# Designing a nanobody against a DUF1259 protein

The target was a bacterial DUF1259 domain-containing protein, possibly a single domain of a longer chain.

Target sequence: MFSVPAMGVATAINLQATGATTAVATGDFVLIASEENPVARALRANGIAVTALHSHMLNENPRLLFMHFWGEGDAVKLARGLRAALDQMDIKRT

Starting nanobody: QVQLQESGGGLVQAGGSLRLSCAASGSNIKHDVVGWYRQAPGKQREFVAISILSSTAYAGSVKGRFTISRDNAKNTVYLQMNSLEPEDTAVYYCNVVTSDGVYWGQGTQVTVSA

In silico complex, binder last:
Amino acid sequence: MFSVPAMGVATAINLQATGATTAVATGDFVLIASEENPVARALRANGIAVTALHSHMLNENPRLLFMHFWGEGDAVKLARGLRAALDQMDIKRT
Amino acid sequence: QVQLQESGGGLVQAGGSLRLSCAASGSNIKHDVVGWYRQAPGKQREFVAISILSSTAYAGSVKGRFTISRDNAKNTVYLQMNSLEPEDTAVYYCNVVTSDGVYWGQGTQVTVSA
Repeated sequence: MFSVPAMGVATAINLQATGATTAVATGDFVLIASEENPVARALRANGIAVTALHSHMLNENPRLLFMHFWGEGDAVKLARGLRAALDQMDIKRT
Repeated sequence: QVQLQESGGGLVQAGGSLRLSCAASGSNIKHDVVGWYRQAPGKQREFVAISILSSTAYAGSVKGRFTISRDNAKNTVYLQMNSLEPEDTAVYYCNVVTSDGVYWGQGTQVTVSA
């Protein structure tokens, strides 16, 4: 049985202010396969780039995927995009 | 509908501390993006702090002095403000981003005297 936060395998979001109203958002979402497309669509629809996708381990069950992202712009708009992506995930892994 | 009520503002001398609170109703903030913004007279509203999941970010001018936190059981967001400077004088606004939209409180005045 895995515990995602306890194993260091958890969705990680880093936000860094770049101006009075602007920020950069980077990090990765820890996903199962069914979440991949919905999360990617939500990120892209909100101007956040998906920069990489890779598996955590080859033989784990369920198979976990890391989806890396990068976005820049208005902090509130970035927050909306990240929230939309989280809405596509099972809340237990967040 | 989501409602936000800020409190904890006031007058404080430079070097002092204040803790702002933002009580939320109509939404469970556990999975929301929460934040604090501020607006001084004649200036645009500026980002102060954001919290999403276990991650936080701060404006460069407040980093190391301000701490955003939340108490999910009380559905409340906090801003601990230490080492206050006159330049921190502003109306401070709580912000919550839910699946339904972006919500703002009415603001609480913070005044830092020299």

The target site comprised a strand around Ile13 and Leu15, a helical face from Ala75 to Asp87, and neighbouring loops. Numbering runs sequentially along each chain and follows no antibody scheme. All structures and binding outcomes were computed, not measured.

## CDR1 and CDR2 across the helix and strand

Round 1 introduced H31Y+T98G into the binder. His31 made a backbone hydrogen bond to target Arg83, which Thr98 only grazed. The variant's predicted binding outperformed the start, and it became the baseline. Tyr31 kept the bond and also lay against target Ile91, while Gly98 remained peripheral. Either substitution could have supplied the gain.

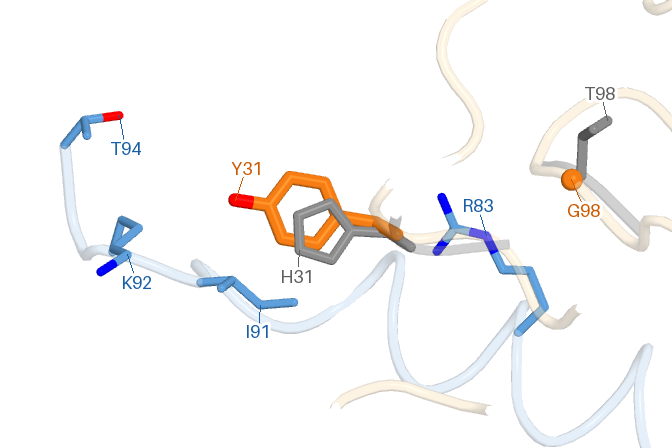
H31Y+T98G near target Arg83 and Ile91, with old side chains gray, new ones orange and target residues blue. Throughout, dashed lines are the polar contacts of just the one model drawn; the text follows the consensus of the predictions, so the two can differ.

Round 2 tried L53F+A57L, where Leu53 had touched target Thr11 and Leu86, and Ala57 target Leu15. The prediction was a probable impairment. Phe53 kept its partners and Leu57 reached further along the strand, but the binder shifted, losing contacts with target Val76 and Ala79. The added bulk may have displaced it from the helix.

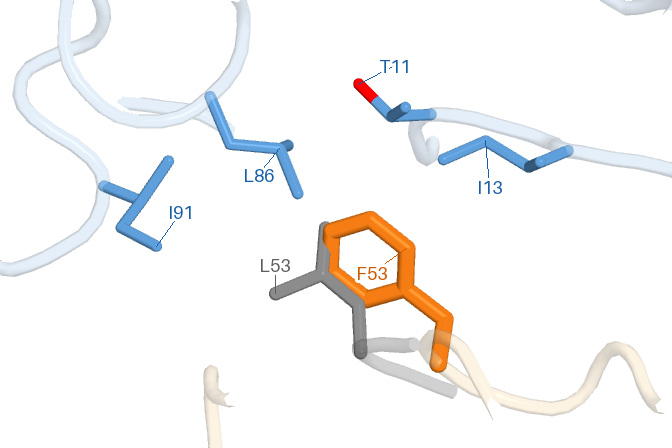
L53F beside target Thr11, Ile13 and Leu86.

Round 3 combined V33F+I50V+G98T. Val33 rested on target Ala79, Ile50 met target Leu15, and Gly98 skimmed target Arg83. As modelled, the binder far outperformed the baseline and replaced it. Phe33 reached target Ile13, Leu15, Ala79, Leu82 and Arg83, while the other two positions kept their partners. The ring probably filled a largely hydrophobic space between strand and helix, outweighing lost packing between binder Ser55 and target Ile13.

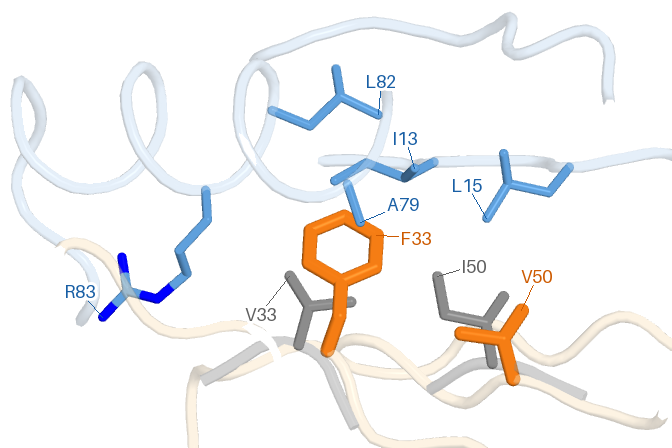
V33F+I50V among target Ile13, Leu15, Ala79, Leu82 and Arg83.

Round 4 made F33V+T98G+D100G. Phe33 spanned strand and helix, Thr98 grazed target Arg83, and Asp100 had no stable partner. Predicted binding fell far below the baseline. Val33 reached only target Ala79 and neither glycine added a contact, making the missing ring the likeliest cause.

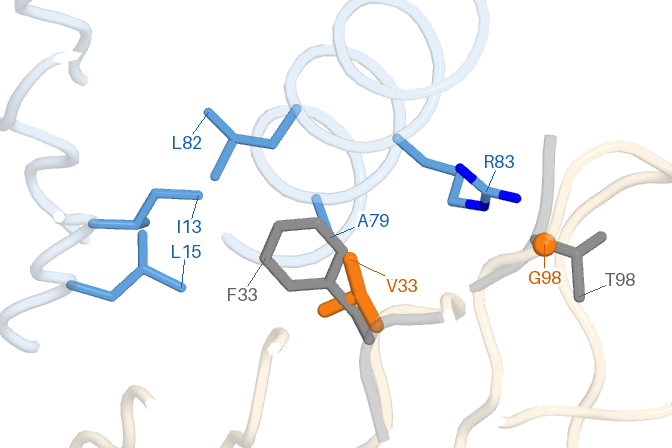
F33V+T98G with target Leu15, Ala79 and Arg83.

Round 5 tested D32N+A57R+T98R. Asp32 formed a salt bridge with target Arg83, Thr98 lay near that arginine, and Ala57 sat on target Leu15. Severe impairment was predicted, and the binder could not be placed reliably. Removing a negative charge and adding a positive one near target Arg83 may have been unfavorable, as may crowding the strand with Arg57.

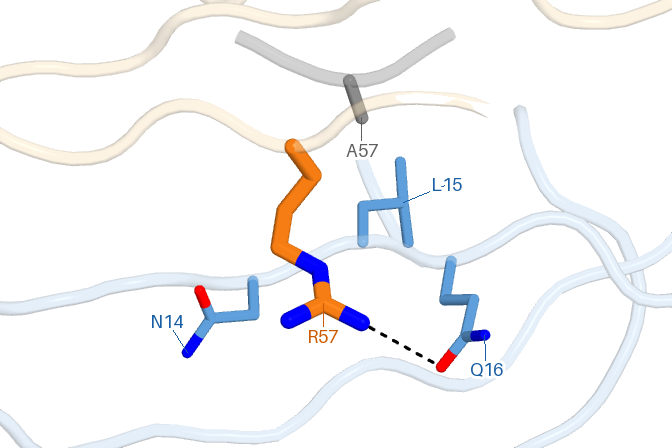
A57R beside target Asn14, Leu15 and Gln16.

## CDR2 and the hydrophobic patch

Round 6 paired Y31S+I52Q. Tyr31 contacted target Arg83 and Ile91, while Ile52 nestled against target Ile13 and Leu86. In the computation, the binder greatly underperformed the baseline. Ser31 retained only the backbone bond, Gln52 made glancing contacts, and binder Leu53 lost target Thr94. Both polar replacements apparently gave up useful nonpolar packing.

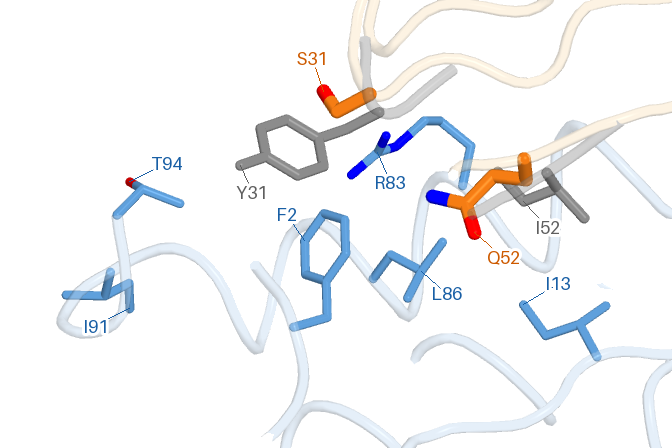
Y31S+I52Q with target Ile13, Arg83, Leu86 and Ile91.

Round 7 brought L53T+S99Y. Leu53 lay against target Thr11 and Thr94, and Ser99 brushed target Arg83 and Asp87. The variant's expected binding was far poorer than the baseline's. No dependable complex emerged, so lost packing at position 53 and crowding by Tyr99 remained conjectures.

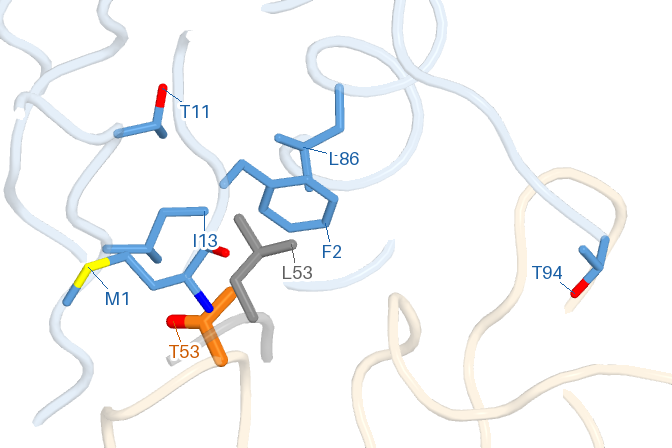
L53T near target Thr11, Leu86 and Thr94.

Round 8 applied I52K+N95D, where Ile52 had met target Ile13 and Leu86, and Asn95 had just reached target Val76. The forecast was a large impairment, with the binding geometry unresolved. Both substitutions put charge beside nonpolar surface, where shedding water would probably have been costly.

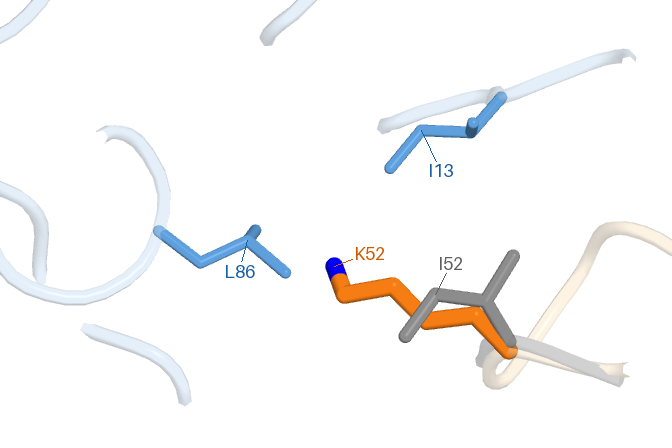
I52K, with the variant laid onto the earlier design's pose, beside target Ile13 and Leu86.

## CDR1 and the target's C-terminal end

Round 9 examined Y31W+F33V. Tyr31 engaged target Arg83 and Ile91, and Phe33 bridged strand and helix. The binder was predicted to underperform the baseline by a wide margin. Trp31 preserved its position's contacts, but Val33 held only target Ala79, and binder Leu53 lost target Thr94. A bigger ring at the edge seemingly could not replace the central one.

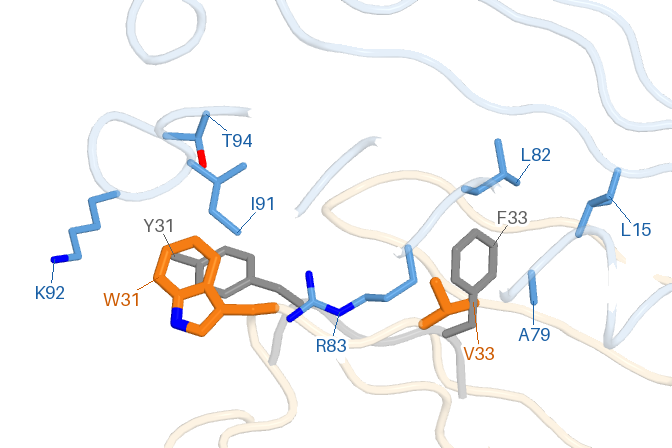
Y31W+F33V with target Leu15, Ala79, Arg83 and Ile91.

Round 10 made Y31I+T98Q, replacing the tyrosine on target Arg83 and Ile91 and the threonine near that arginine. Modelled binding underperformed the baseline. Ile31 had no lasting contact, and Gln98 stayed marginal. Binder Lys30 gained a salt bridge with target Asp90 but approached the like-charged target Arg83, while binder Phe33 exchanged target Ile13 for Leu86. The branched isoleucine may have rearranged CDR1.

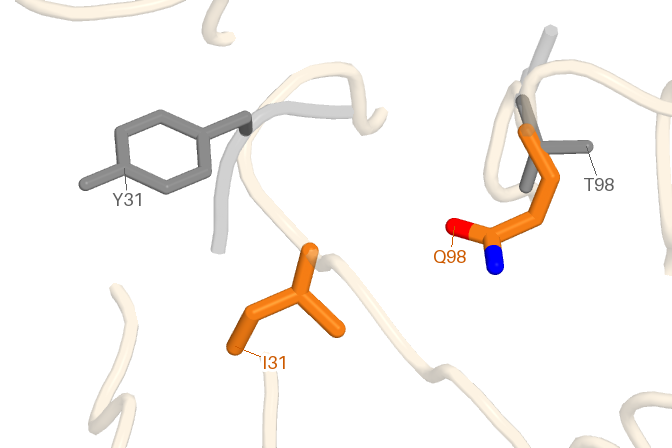
Y31I+T98Q, with the old binder laid onto the new pose and no target residue close enough to draw.

## CDR3 and its neighbours along the helix

Round 11 combined I52W+S99N+V102Y. Ile52 touched target Ile13 and Leu86, Ser99 skirted target Arg83 and Asp87, and Val102 leaned on target Val76 and Arg80. The computed result was a major impairment, without a trustworthy arrangement of the chains. All three side chains grew, which suggested crowding but did not locate it.

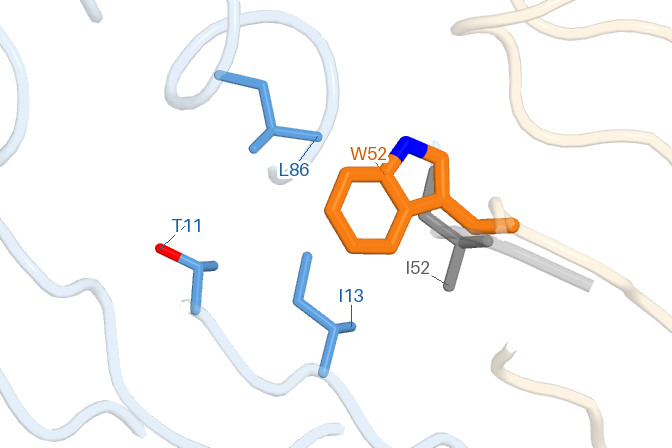
I52W beside target Thr11, Ile13 and Leu86.

Round 12 tried V97I+D100S. Val97 sat against target Ala79 and Arg80, whereas Asp100 lacked a steady partner. On assessment, predicted binding fell short of the baseline. Ile97 additionally reached target Val76 and Ser100 grazed target Arg80, but binder Trp104 lost its own contact with that valine. The longer side chain may have gained packing at a neighbour's expense.

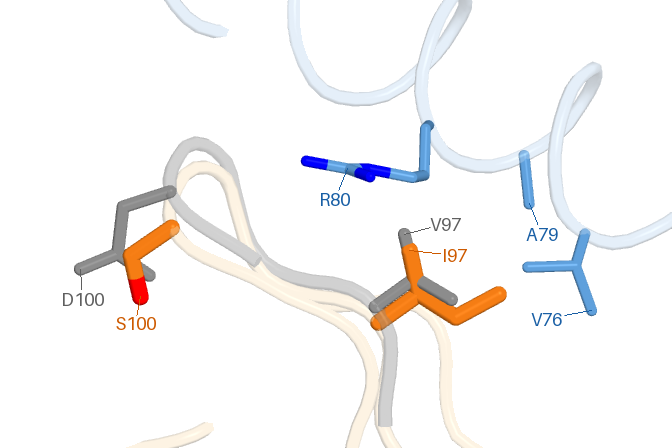
V97I+D100S along target Val76, Ala79 and Arg80.

## Between strand and helix

Round 13 introduced F33H+S99L. Phe33 lay among target Ile13, Leu15, Ala79, Leu82 and Arg83, and Ser99 bordered target Arg83 and Asp87. The variant's predicted binding trailed the baseline badly, and its placement was uncertain. Histidine's polar ring plausibly suited the hydrophobic centre poorly, although leucine beside charged residues could also have contributed.

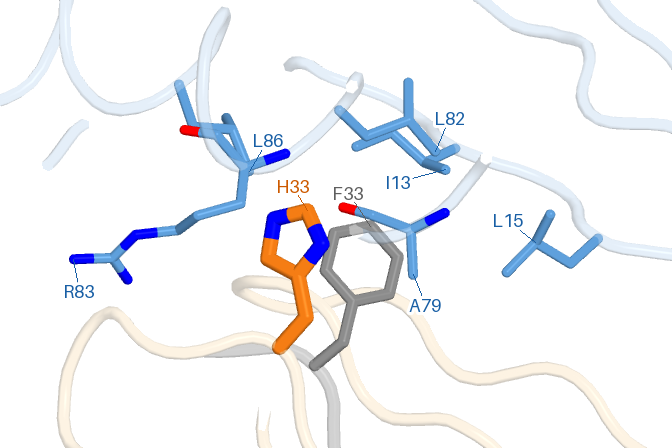
F33H among target Ile13, Leu15, Ala79 and Leu82.

Round 14 tested F33V+A57Y, changing the ring between strand and helix and the alanine on target Leu15. A steep impairment was expected from the modelling, which gave no reliable contacts. The result agreed with earlier losses of Phe33. Tyrosine also joined leucine and arginine as larger residues at position 57 found only in poorer variants, though none was tested alone.

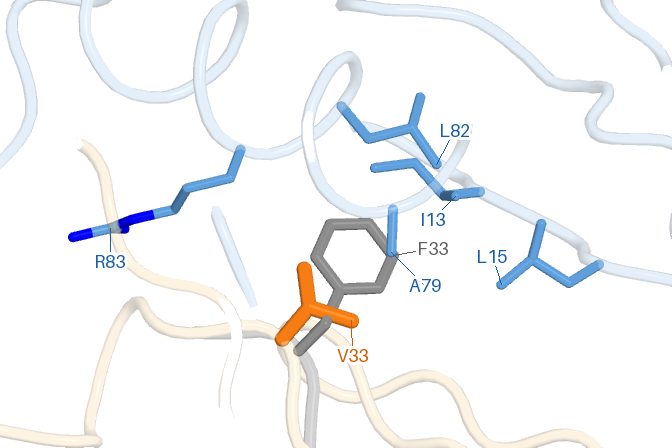
F33V among target Ile13, Leu15, Ala79 and Leu82.

## The rim around target Arg83

Round 15 applied Y31H+T98G to the baseline, still that of round 3. Tyr31 contacted target Arg83 and Ile91, and Thr98 lightly touched the arginine. The binder was predicted to outperform the baseline and took its place. His31 and Gly98 made the same contacts as their predecessors, leaving the gain unexplained. T98G had also accompanied the opposite change at position 31 in round 1, hinting that glycine's backbone freedom helped CDR3.

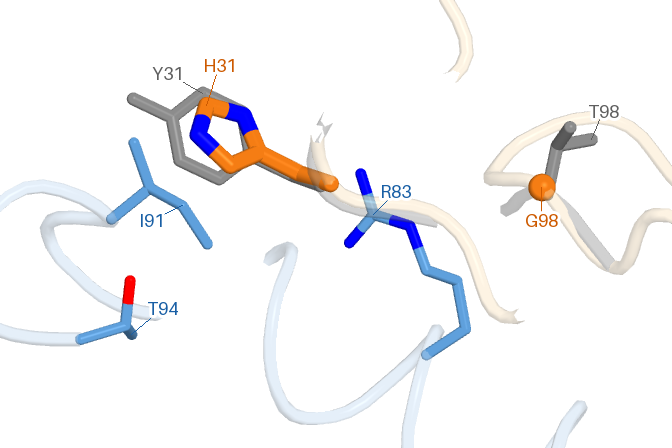
Y31H+T98G near target Arg83, Ile91 and Thr94.

Round 16 made N28S+V50I+G98T. Asn28 had no stable partner, Val50 just reached target Leu15, and Gly98 skimmed target Arg83. Computed binding underperformed the baseline. Ile50 pressed more closely on target Leu15, Ser28 stayed unengaged and Thr98 remained marginal, so the contacts did not account for the decline. Losing Gly98 was one possible cause.

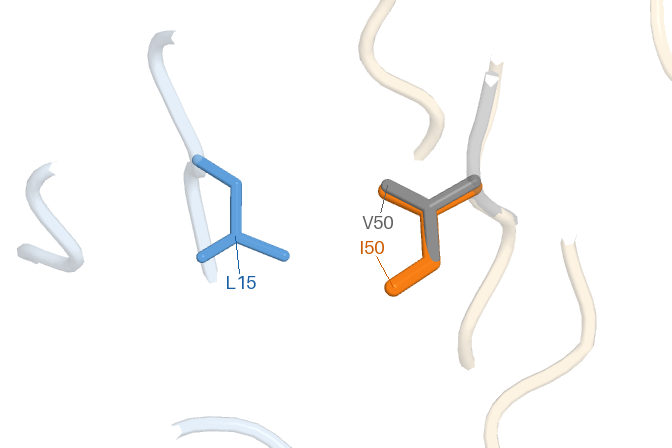
V50I beside target Leu15.

## The whole interface

The best design came from round 15. It differed from the start by V33F+I50V+T98G and was predicted to bind far better, with a confidently modelled interface.

Final nanobody: QVQLQESGGGLVQAGGSLRLSCAASGSNIKHDFVGWYRQAPGKQREFVAVSILSSTAYAGSVKGRFTISRDNAKNTVYLQMNSLEPEDTAVYYCNVVGSDGVYWGQGTQVTVSA

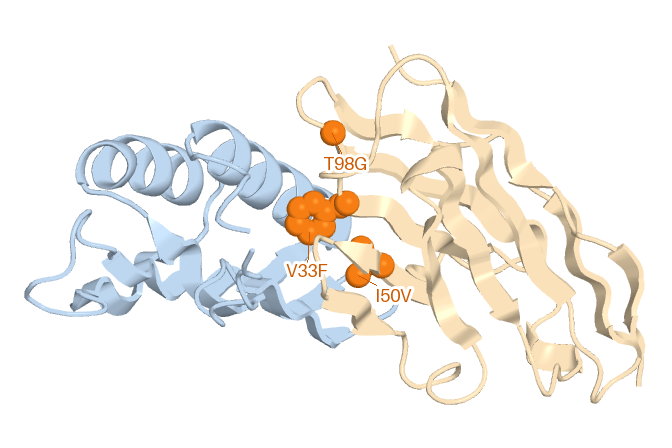
The final complex, with the target pale blue, the binder pale orange and side chains differing from the start as orange spheres.

Above all, the predictions favored phenylalanine at binder position 33, joining the target's strand to its helix. Every variant that removed it fared far worse, although each carried other substitutions. Around it they favored moderately sized nonpolar residues: Ile52 on target Ile13, Leu53 by target Thr94, a small Ala57 on target Leu15, and Val97 and Val102 along the helix. Unvaried framework residues completed the surface, with Tyr37 and Trp104 on target Val76 and Phe47 at target Ala17 and Ala20.

At the polar rim, the favored design met target Arg83 with a salt bridge from Asp32, a backbone hydrogen bond from His31 and a hydrogen bond from Ser99, which also bonded to target Asp87. Gly98 and Val50 were more tentative preferences. The predictions disfavored combinations that put polarity or charge on the hydrophobic patch, added positive charge near target Arg83, or enlarged binder positions 52, 57, 97, 99 and 102.